User: The target is Ribonuclease P protein component, from a Thermotogaceae bacterium. The structures and the binding outcomes discussed here are all computed from modelled complexes of target and binder, not measured.
Target sequence: MKKHAFPKTQRLSKDSEFVQVLRRGKSIETPYFVLLYLENPYGNDRIGISVKKKFGNAVKRNRLKRWVREVFRTRGRRGKETGGAHFDMIILPRKKLSSRFEEMTFGEIAKPILECFEKVDRIARARDDAAHPILSE
Starting binder, a minibinder: PKIKNVDALFDFMFNDKLGKKVLRKLERKYAETGSDKGMVGVIKSVLKENGVDVNVDAFSKEEVAEIINVIRFLALADYYEDDDD

Here is the predicted structure of the unmutated complex.
Amino acid sequence: MKKHAFPKTQRLSKDSEFVQVLRRGKSIETPYFVLLYLENPYGNDRIGISVKKKFGNAVKRNRLKRWVREVFRTRGRRGKETGGAHFDMIILPRKKLSSRFEEMTFGEIAKPILECFEKVDRIARARDDAAHPILSE
Amino acid sequence: PKIKNVDALFDFMFNDKLGKKVLRKLERKYAETGSDKGMVGVIKSVLKENGVDVNVDAFSKEEVAEIINVIRFLALADYYEDDDD
């Protein structure tokens, strides 16, 4: 970690960009989260977080958002070494998480959040492997 | 309201007050079956019930798939805004 702890991470903050991921993204479903992802041309991953009011009060919802962003920022991918595909992503908590969330520490929730991001990385790597034969031909 | 194309439909469903209620109803309808089957009919019916003038049959198969995908993903998240009403 260099002295510039900048968030190269950009938020999906425009409604139109958020909608595009929902319309055209692929999904990864886990017990606690649905993660949608859509390849982008921007050279870095971006994350949007959708947490409905039924999940919990504002403190609880903001805590989840903060923890997702922290895991996203520190996940070790950095986006710089892949040189390959980058994604716009939306993460949505499932009802199963809302019943457990207030009893969980950051360390306990960071694992399932990170697992979502790791699944995207594996899919991106598999696409790169498949694309190598196409590109070489 | 009149909706000219699929992009206008998405703008309506995400940004308009009535559109948001339509989207939530579609999510609930999807959750009842857990299946894409019959969703075109459900979409038409819910839009008509709410006075939304749109020719869904003029949309391409890909555009219809986009509409269904959005409904499915939001329903799969198992969340809703029932407390906002």
Take M to F at position 39 first. What does M39 do, and what does the replacement change?

Reply: M39 is on the binder's helix 3 and has no lasting contact with the target. The mutant scores about level with the parent in the prediction, so the parent stays. F39 finds no lasting contact either. The binder's R72 gains a salt bridge with the target's E29, but with no visible benefit. A position this far from the target probably has little direct say in binding.

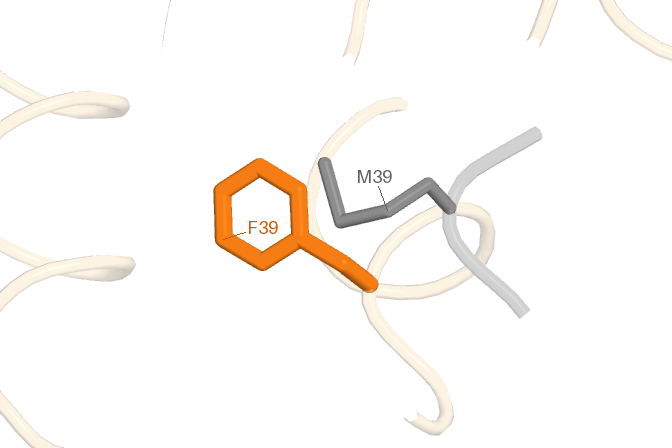
Close-up of M to F at position 39, old side chain gray and new one orange; no target residue (these would be blue) is close enough to be drawn. Only one of the repeated predictions is pictured each time, with dashes for its possible hydrogen bonds; some don't hold up in repeat predictions, and the text doesn't count them.

User: Now F to N at position 73, in helix 4. What is F73 touching?

Reply: F73 lies against the target's S27 and L36. Replacing it trades a large aromatic ring for a small polar side chain. The mutant comes out ahead in the prediction and becomes the new parent. N73 still touches L36, and its side chain now hydrogen-bonds to the backbone of L22. A likely reason is that the polar group satisfies exposed target backbone, which phenylalanine cannot do.

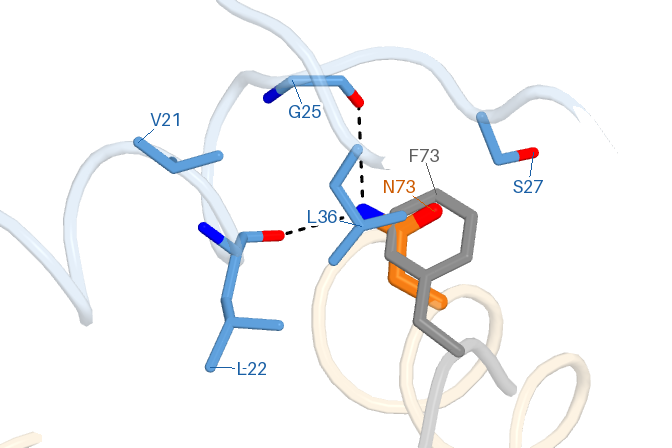
Close-up of F to N at position 73, with the target's V21, L22, G25, S27 and L36.

User: From that parent, try two replacements together: N to D at position 73 and Y to V at position 80. What is at stake?

Reply: N73 has the contacts just described, and Y80, in the loop after helix 4, rests on the target's K95. The double mutant falls far behind in the prediction, so the parent is kept. D73 hydrogen-bonds to S27 instead of the L22 backbone and still touches L36, while V80 only grazes K52 and K54. The binder also settles differently: E81 gains contact with K52, but E66 loses R24, N69 loses its hydrogen bond to the R23 backbone, and L74 loses L22. Those losses probably matter, but the pair can't be split into separate blame.

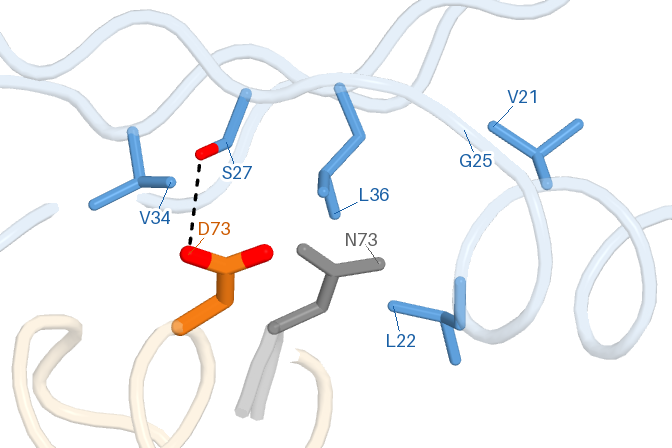
Close-up of N to D at position 73, with the target's V21, L22, G25, S27, V34 and L36.

User: Another pair: N to H at position 73 and A to S at position 77. What does A77 do?

Reply: A77, one helical turn after position 73, sits against the target's L92. N73 still bonds to the L22 backbone and touches L36. This double mutant scores above the parent in the prediction, and both replacements are carried forward. H73 hydrogen-bonds to the backbone of L22 and G25 and lies against L22 and L36, while S77 keeps the L92 contact. Histidine perhaps helps by being both polar and larger than asparagine, but the gain belongs to the pair until something separates them.

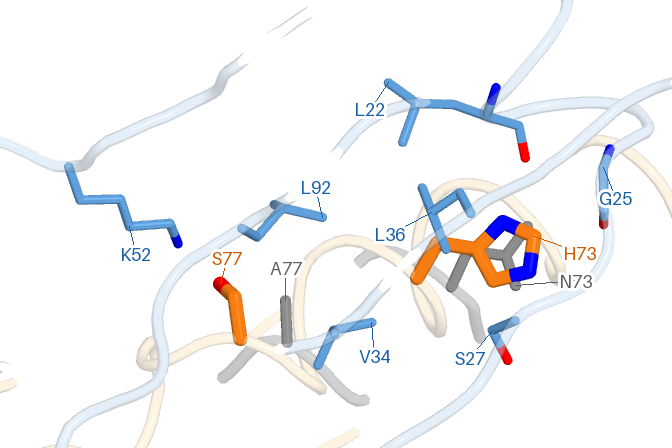
Close-up of N to H at position 73 and A to S at position 77, with the target's L22, G25, S27, V34, L36, K52 and L92.

User: Then keep S77 and test H to F at position 73. Does the ring alone suffice?

Reply: The histidine has both backbone hydrogen bonds and its contacts with L22 and L36 to lose. The mutant is predicted to bind far worse, so H73 stays. F73 touches V34 and L36 but makes no hydrogen bond. Elsewhere, F10 loses V19, E27 loses its salt bridge with K52, and E66 loses R24. The likely lesson is that polarity matters here, as the first change at this position also suggested. It does not show how histidine compares with asparagine when S77 is present.

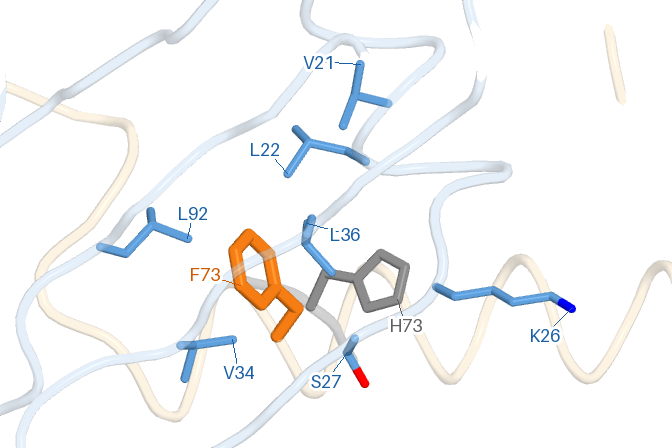
Close-up of H to F at position 73, with the target's V21, L22, K26, S27, V34, L36 and L92.

User: What about N to D at position 15 with E to L at position 66?

Reply: The binder's N15, in helix 1, just brushes the target's own D15. E66, in helix 4, lies along the target's R23 and R24 and forms a salt bridge with R23. The double mutant is expected to hurt binding badly, and the parent stands. The model settles on no reliable arrangement, so there are no new contacts to read. Losing the negative charge opposite two arginines may contribute, but so may D15, which faces a target residue of like charge.

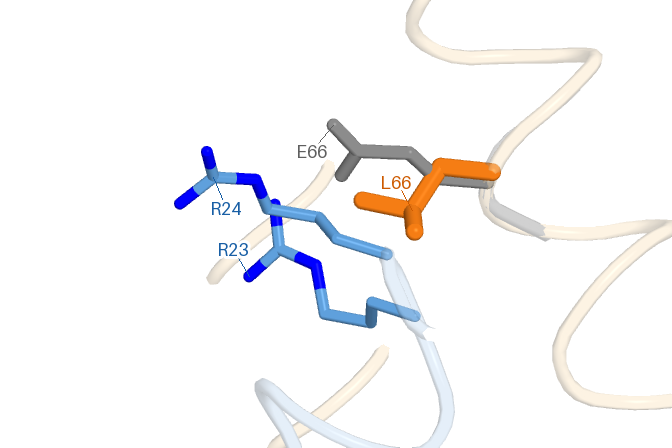
Close-up of E to L at position 66, laid onto the parent's pose, with the target's R23 and R24.

User: Can position 66 be tested alone, with E to S?

Reply: Yes. The same contacts with R23 and R24 are at risk, but nothing else changes. The mutant scores below the parent in the prediction, though the drop is not among the severe ones; E66 is retained. S66 still touches R23, but the salt bridge and the R24 contact are gone. Serine is shorter and uncharged, which probably explains the loss.

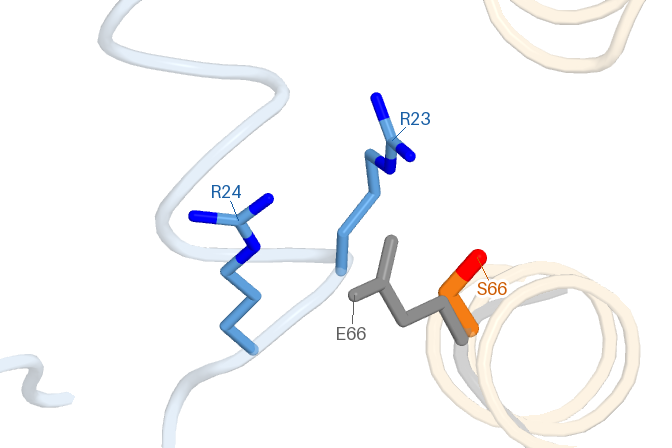
Close-up of E to S at position 66, with the target's R23 and R24.

User: And E to F at position 66, together with D to S at position 78?

Reply: E66 has its arginine contacts, and D78, in the loop after helix 4, lies against the target's K52. Both replacements remove a negative charge near a positive one. The prediction puts this mutant far behind, and the parent is unchanged. No dependable pose emerges, so the contacts offer no explanation. Lost charge pairing is a reasonable suspicion, but the shares of F66 and S78 are unknown.

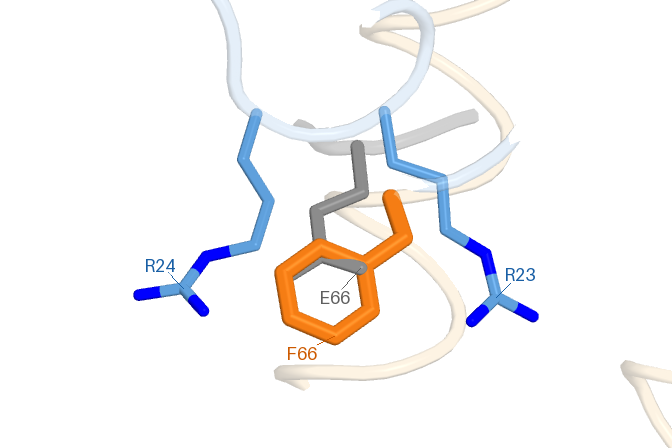
Close-up of E to F at position 66, with the target's R23 and R24.

User: Next, F to K at position 14 and N to E at position 69.

Reply: F14, in helix 1, nestles against the target's V19 and L22. N69, in helix 4, hydrogen-bonds through its side chain to the backbone of R23. The double mutant is predicted to do far worse, so neither replacement is kept. Again the model gives no trustworthy pose. A charged lysine is a poor match for the greasy V19 and L22, which may be part of the trouble; the effect of E69 can't be isolated.

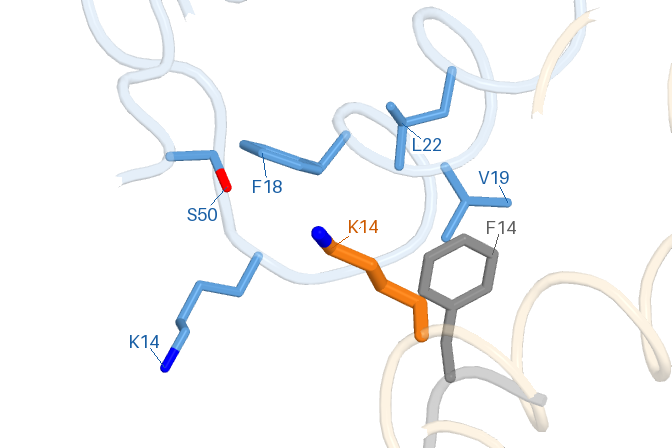
Close-up of F to K at position 14, with the target's K14, F18, V19, L22 and S50.

User: The target's E29 is negative. Would L to K at position 76 exploit it?

Reply: L76, in helix 4, touches both E29 and V34 in the parent. The replacement does find the acid, yet the mutant comes out behind in the prediction, and L76 remains. K76 forms a salt bridge with E29 and stays against it, but the V34 contact disappears and the binder shifts. One new charge pair probably doesn't repay the lost hydrophobic contact.

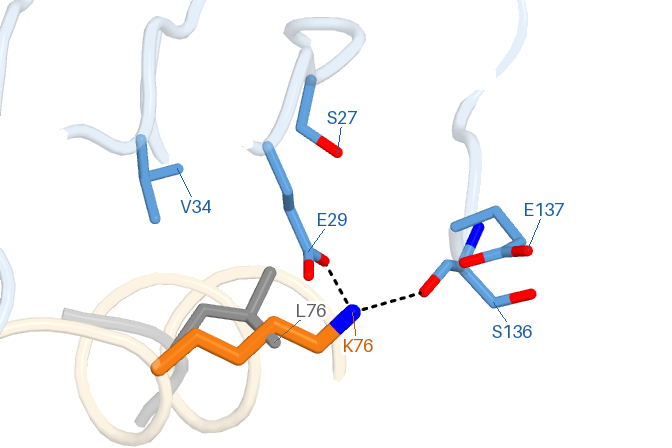
Close-up of L to K at position 76, with the target's S27, E29, V34, S136 and E137.

User: Now N to Y at position 69, on its own.

Reply: At stake is N69's hydrogen bond to the R23 backbone. The mutant scores far below the parent in the prediction and is dropped. Y69 hydrogen-bonds to the backbone of G25 and S27 instead, and the binder moves. R72 gains a salt bridge with E29 and H73 gains S27, but H73 loses L22 altogether and E66 loses R24. The bulkier side chain probably disturbs its neighbours more than its new bonds repay.

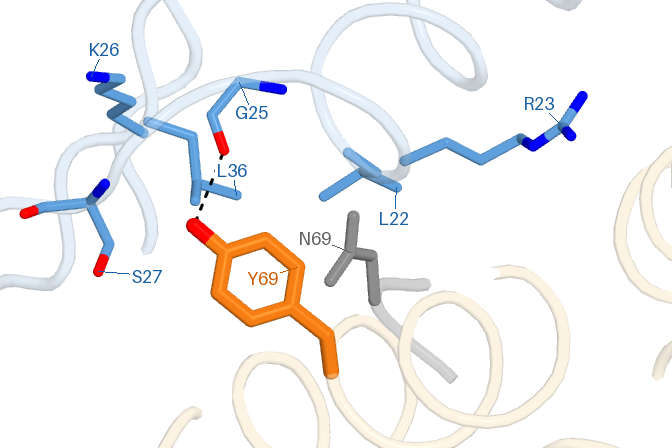
Close-up of N to Y at position 69, with the target's L22, R23, G25, K26, S27 and L36.

User: Try D to W at position 7 with N to W at position 69.

Reply: D7, in helix 1, forms a salt bridge with the target's R23, and N69 bonds to that residue's backbone. The double mutant is expected to bind far worse, and the parent holds. There is no reliable pose to examine. Tryptophan can't replace D7's charge, a plausible factor, but the two changes remain entangled.

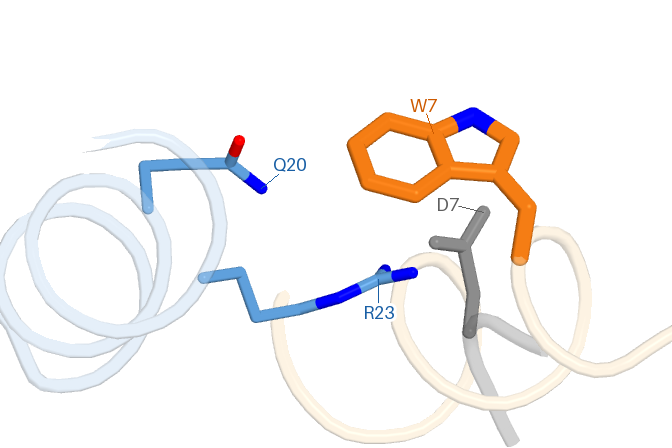
Close-up of D to W at position 7, with the target's Q20 and R23.

User: V to Y at position 6 sits next door. What does V6 contribute?

Reply: V6 only skims the target's R23. Tyrosine offers more to hold on with, yet the mutant lands far behind in the prediction, and V6 stays. Y6 hydrogen-bonds to R23 and lies against it, and H73 gains contact with G25, while F10 loses V19. That one visible loss hardly accounts for so large a drop, so the contacts leave this result mostly unexplained.

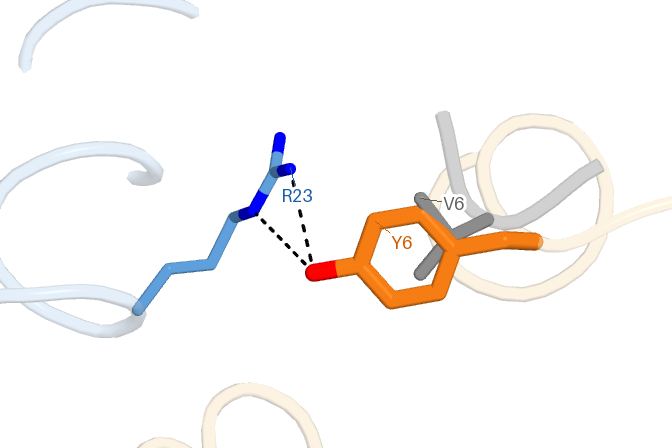
Close-up of V to Y at position 6, with the target's R23.

User: Back to position 14, this time F to M.

Reply: F14's contacts are with V19 and L22, and methionine is also hydrophobic. The mutant is predicted to be roughly equal to the parent, which therefore stays. M14 touches the same two residues. Greasy character seems to matter more here than an aromatic ring.

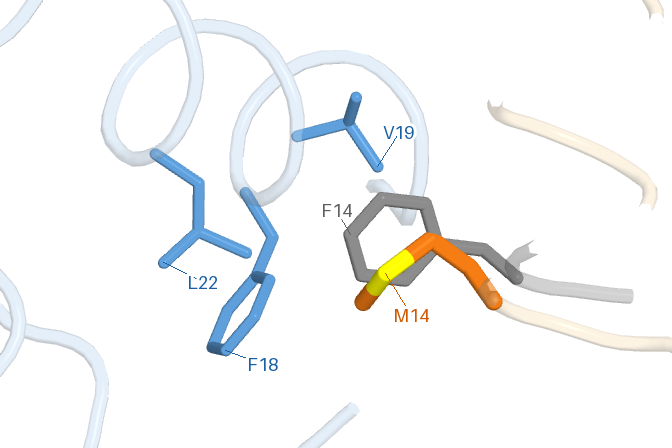
Close-up of F to M at position 14, with the target's F18, V19 and L22.

User: And E to M at position 81, in the loop near the end?

Reply: E81 is only lightly in contact with the target's K54. The mutant scores below the parent in the prediction, so E81 is kept. M81 makes an equally slight contact, now with K52. The contacts explain little; losing a negative charge near several lysines is a possible cause.

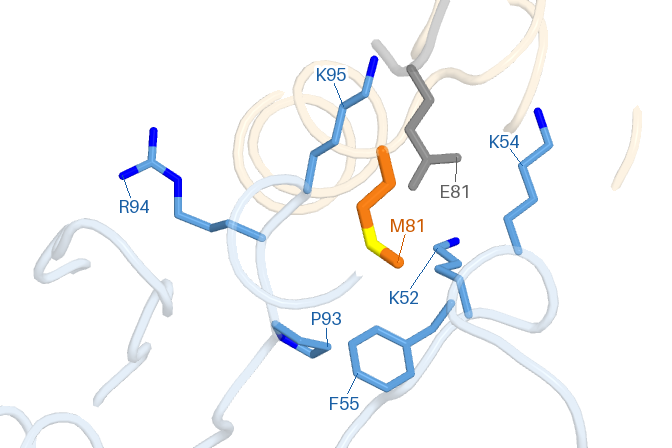
Close-up of E to M at position 81, with the target's K52, K54, F55, P93, R94 and K95.

User: What if position 69 goes from N to K?

Reply: The R23 backbone bond is again in question. The mutant falls far behind in the prediction, and N69 stays. K69 actually keeps that bond, adds one to the G25 backbone and lies against R23. R72 pairs with E29, D78 bonds backbone to backbone with P93, and Y79 reaches S50. Against that, the binder shifts, F10 loses V19, E66 loses R24, and H73 loses its bond to the L22 backbone. Bringing a positive charge up to R23 is a likely cost.

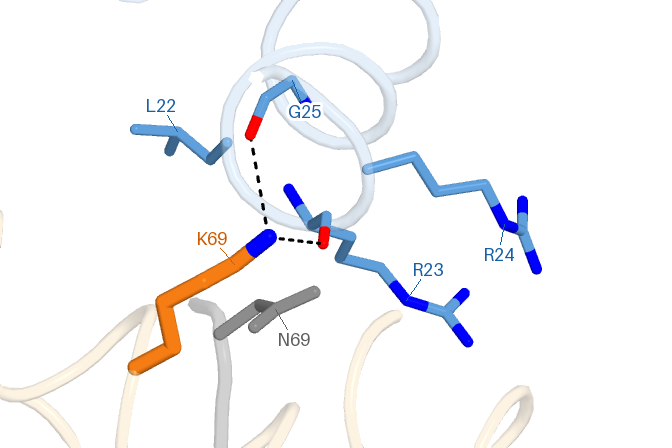
Close-up of N to K at position 69, with the target's L22, R23, R24 and G25.

User: So which design stands best?

Reply: The one carrying H73 and S77, predicted to be far better than the starting binder.
Best design: PKIKNVDALFDFMFNDKLGKKVLRKLERKYAETGSDKGMVGVIKSVLKENGVDVNVDAFSKEEVAEIINVIRHLALSDYYEDDDD

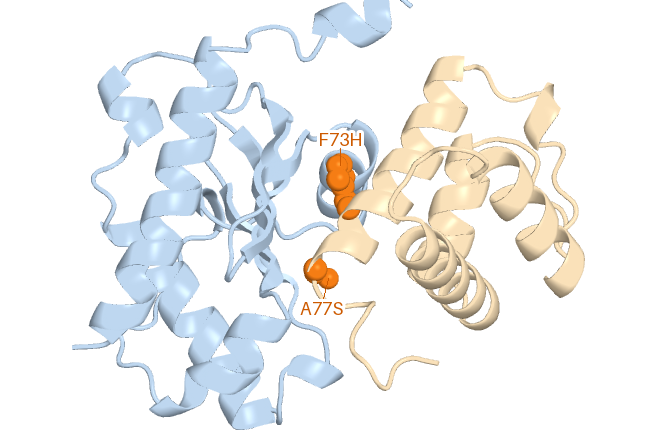
The whole final complex, target pale blue and binder pale orange, with the side chains that differ from the start, H73 and S77, as orange spheres.

User: What does this target want from a binder?

Reply: The predictions favor acids facing its basic patch. D7 and E66 pair with R23, E27 with K52, and D83 with K54. Swapping E66 for serine alone is costly, and E81 also seems worth keeping, though its contacts are slight.

They favor hydrophobic side chains against V19 and L22: F10 and F14 in helix 1, V70 and L74 in helix 4. At 14, methionine serves as well as phenylalanine; lysine appeared only in a failed pair. L76, against E29 and V34, is better left as leucine than turned into lysine.

Position 73 wants a polar, uncharged hydrogen-bonding side chain that reaches the L22 backbone. Asparagine beats phenylalanine, and histidine does too with S77 present. Aspartate did badly, though alongside V80. What S77 itself adds is unknown.

Position 69 favors asparagine: tyrosine and lysine each fail alone, and glutamate and tryptophan fail in pairs. Avoid bulk or positive charge there, avoid tyrosine at position 6, and don't judge a replacement by its new contacts alone, since several mutants gain bonds and still score worse.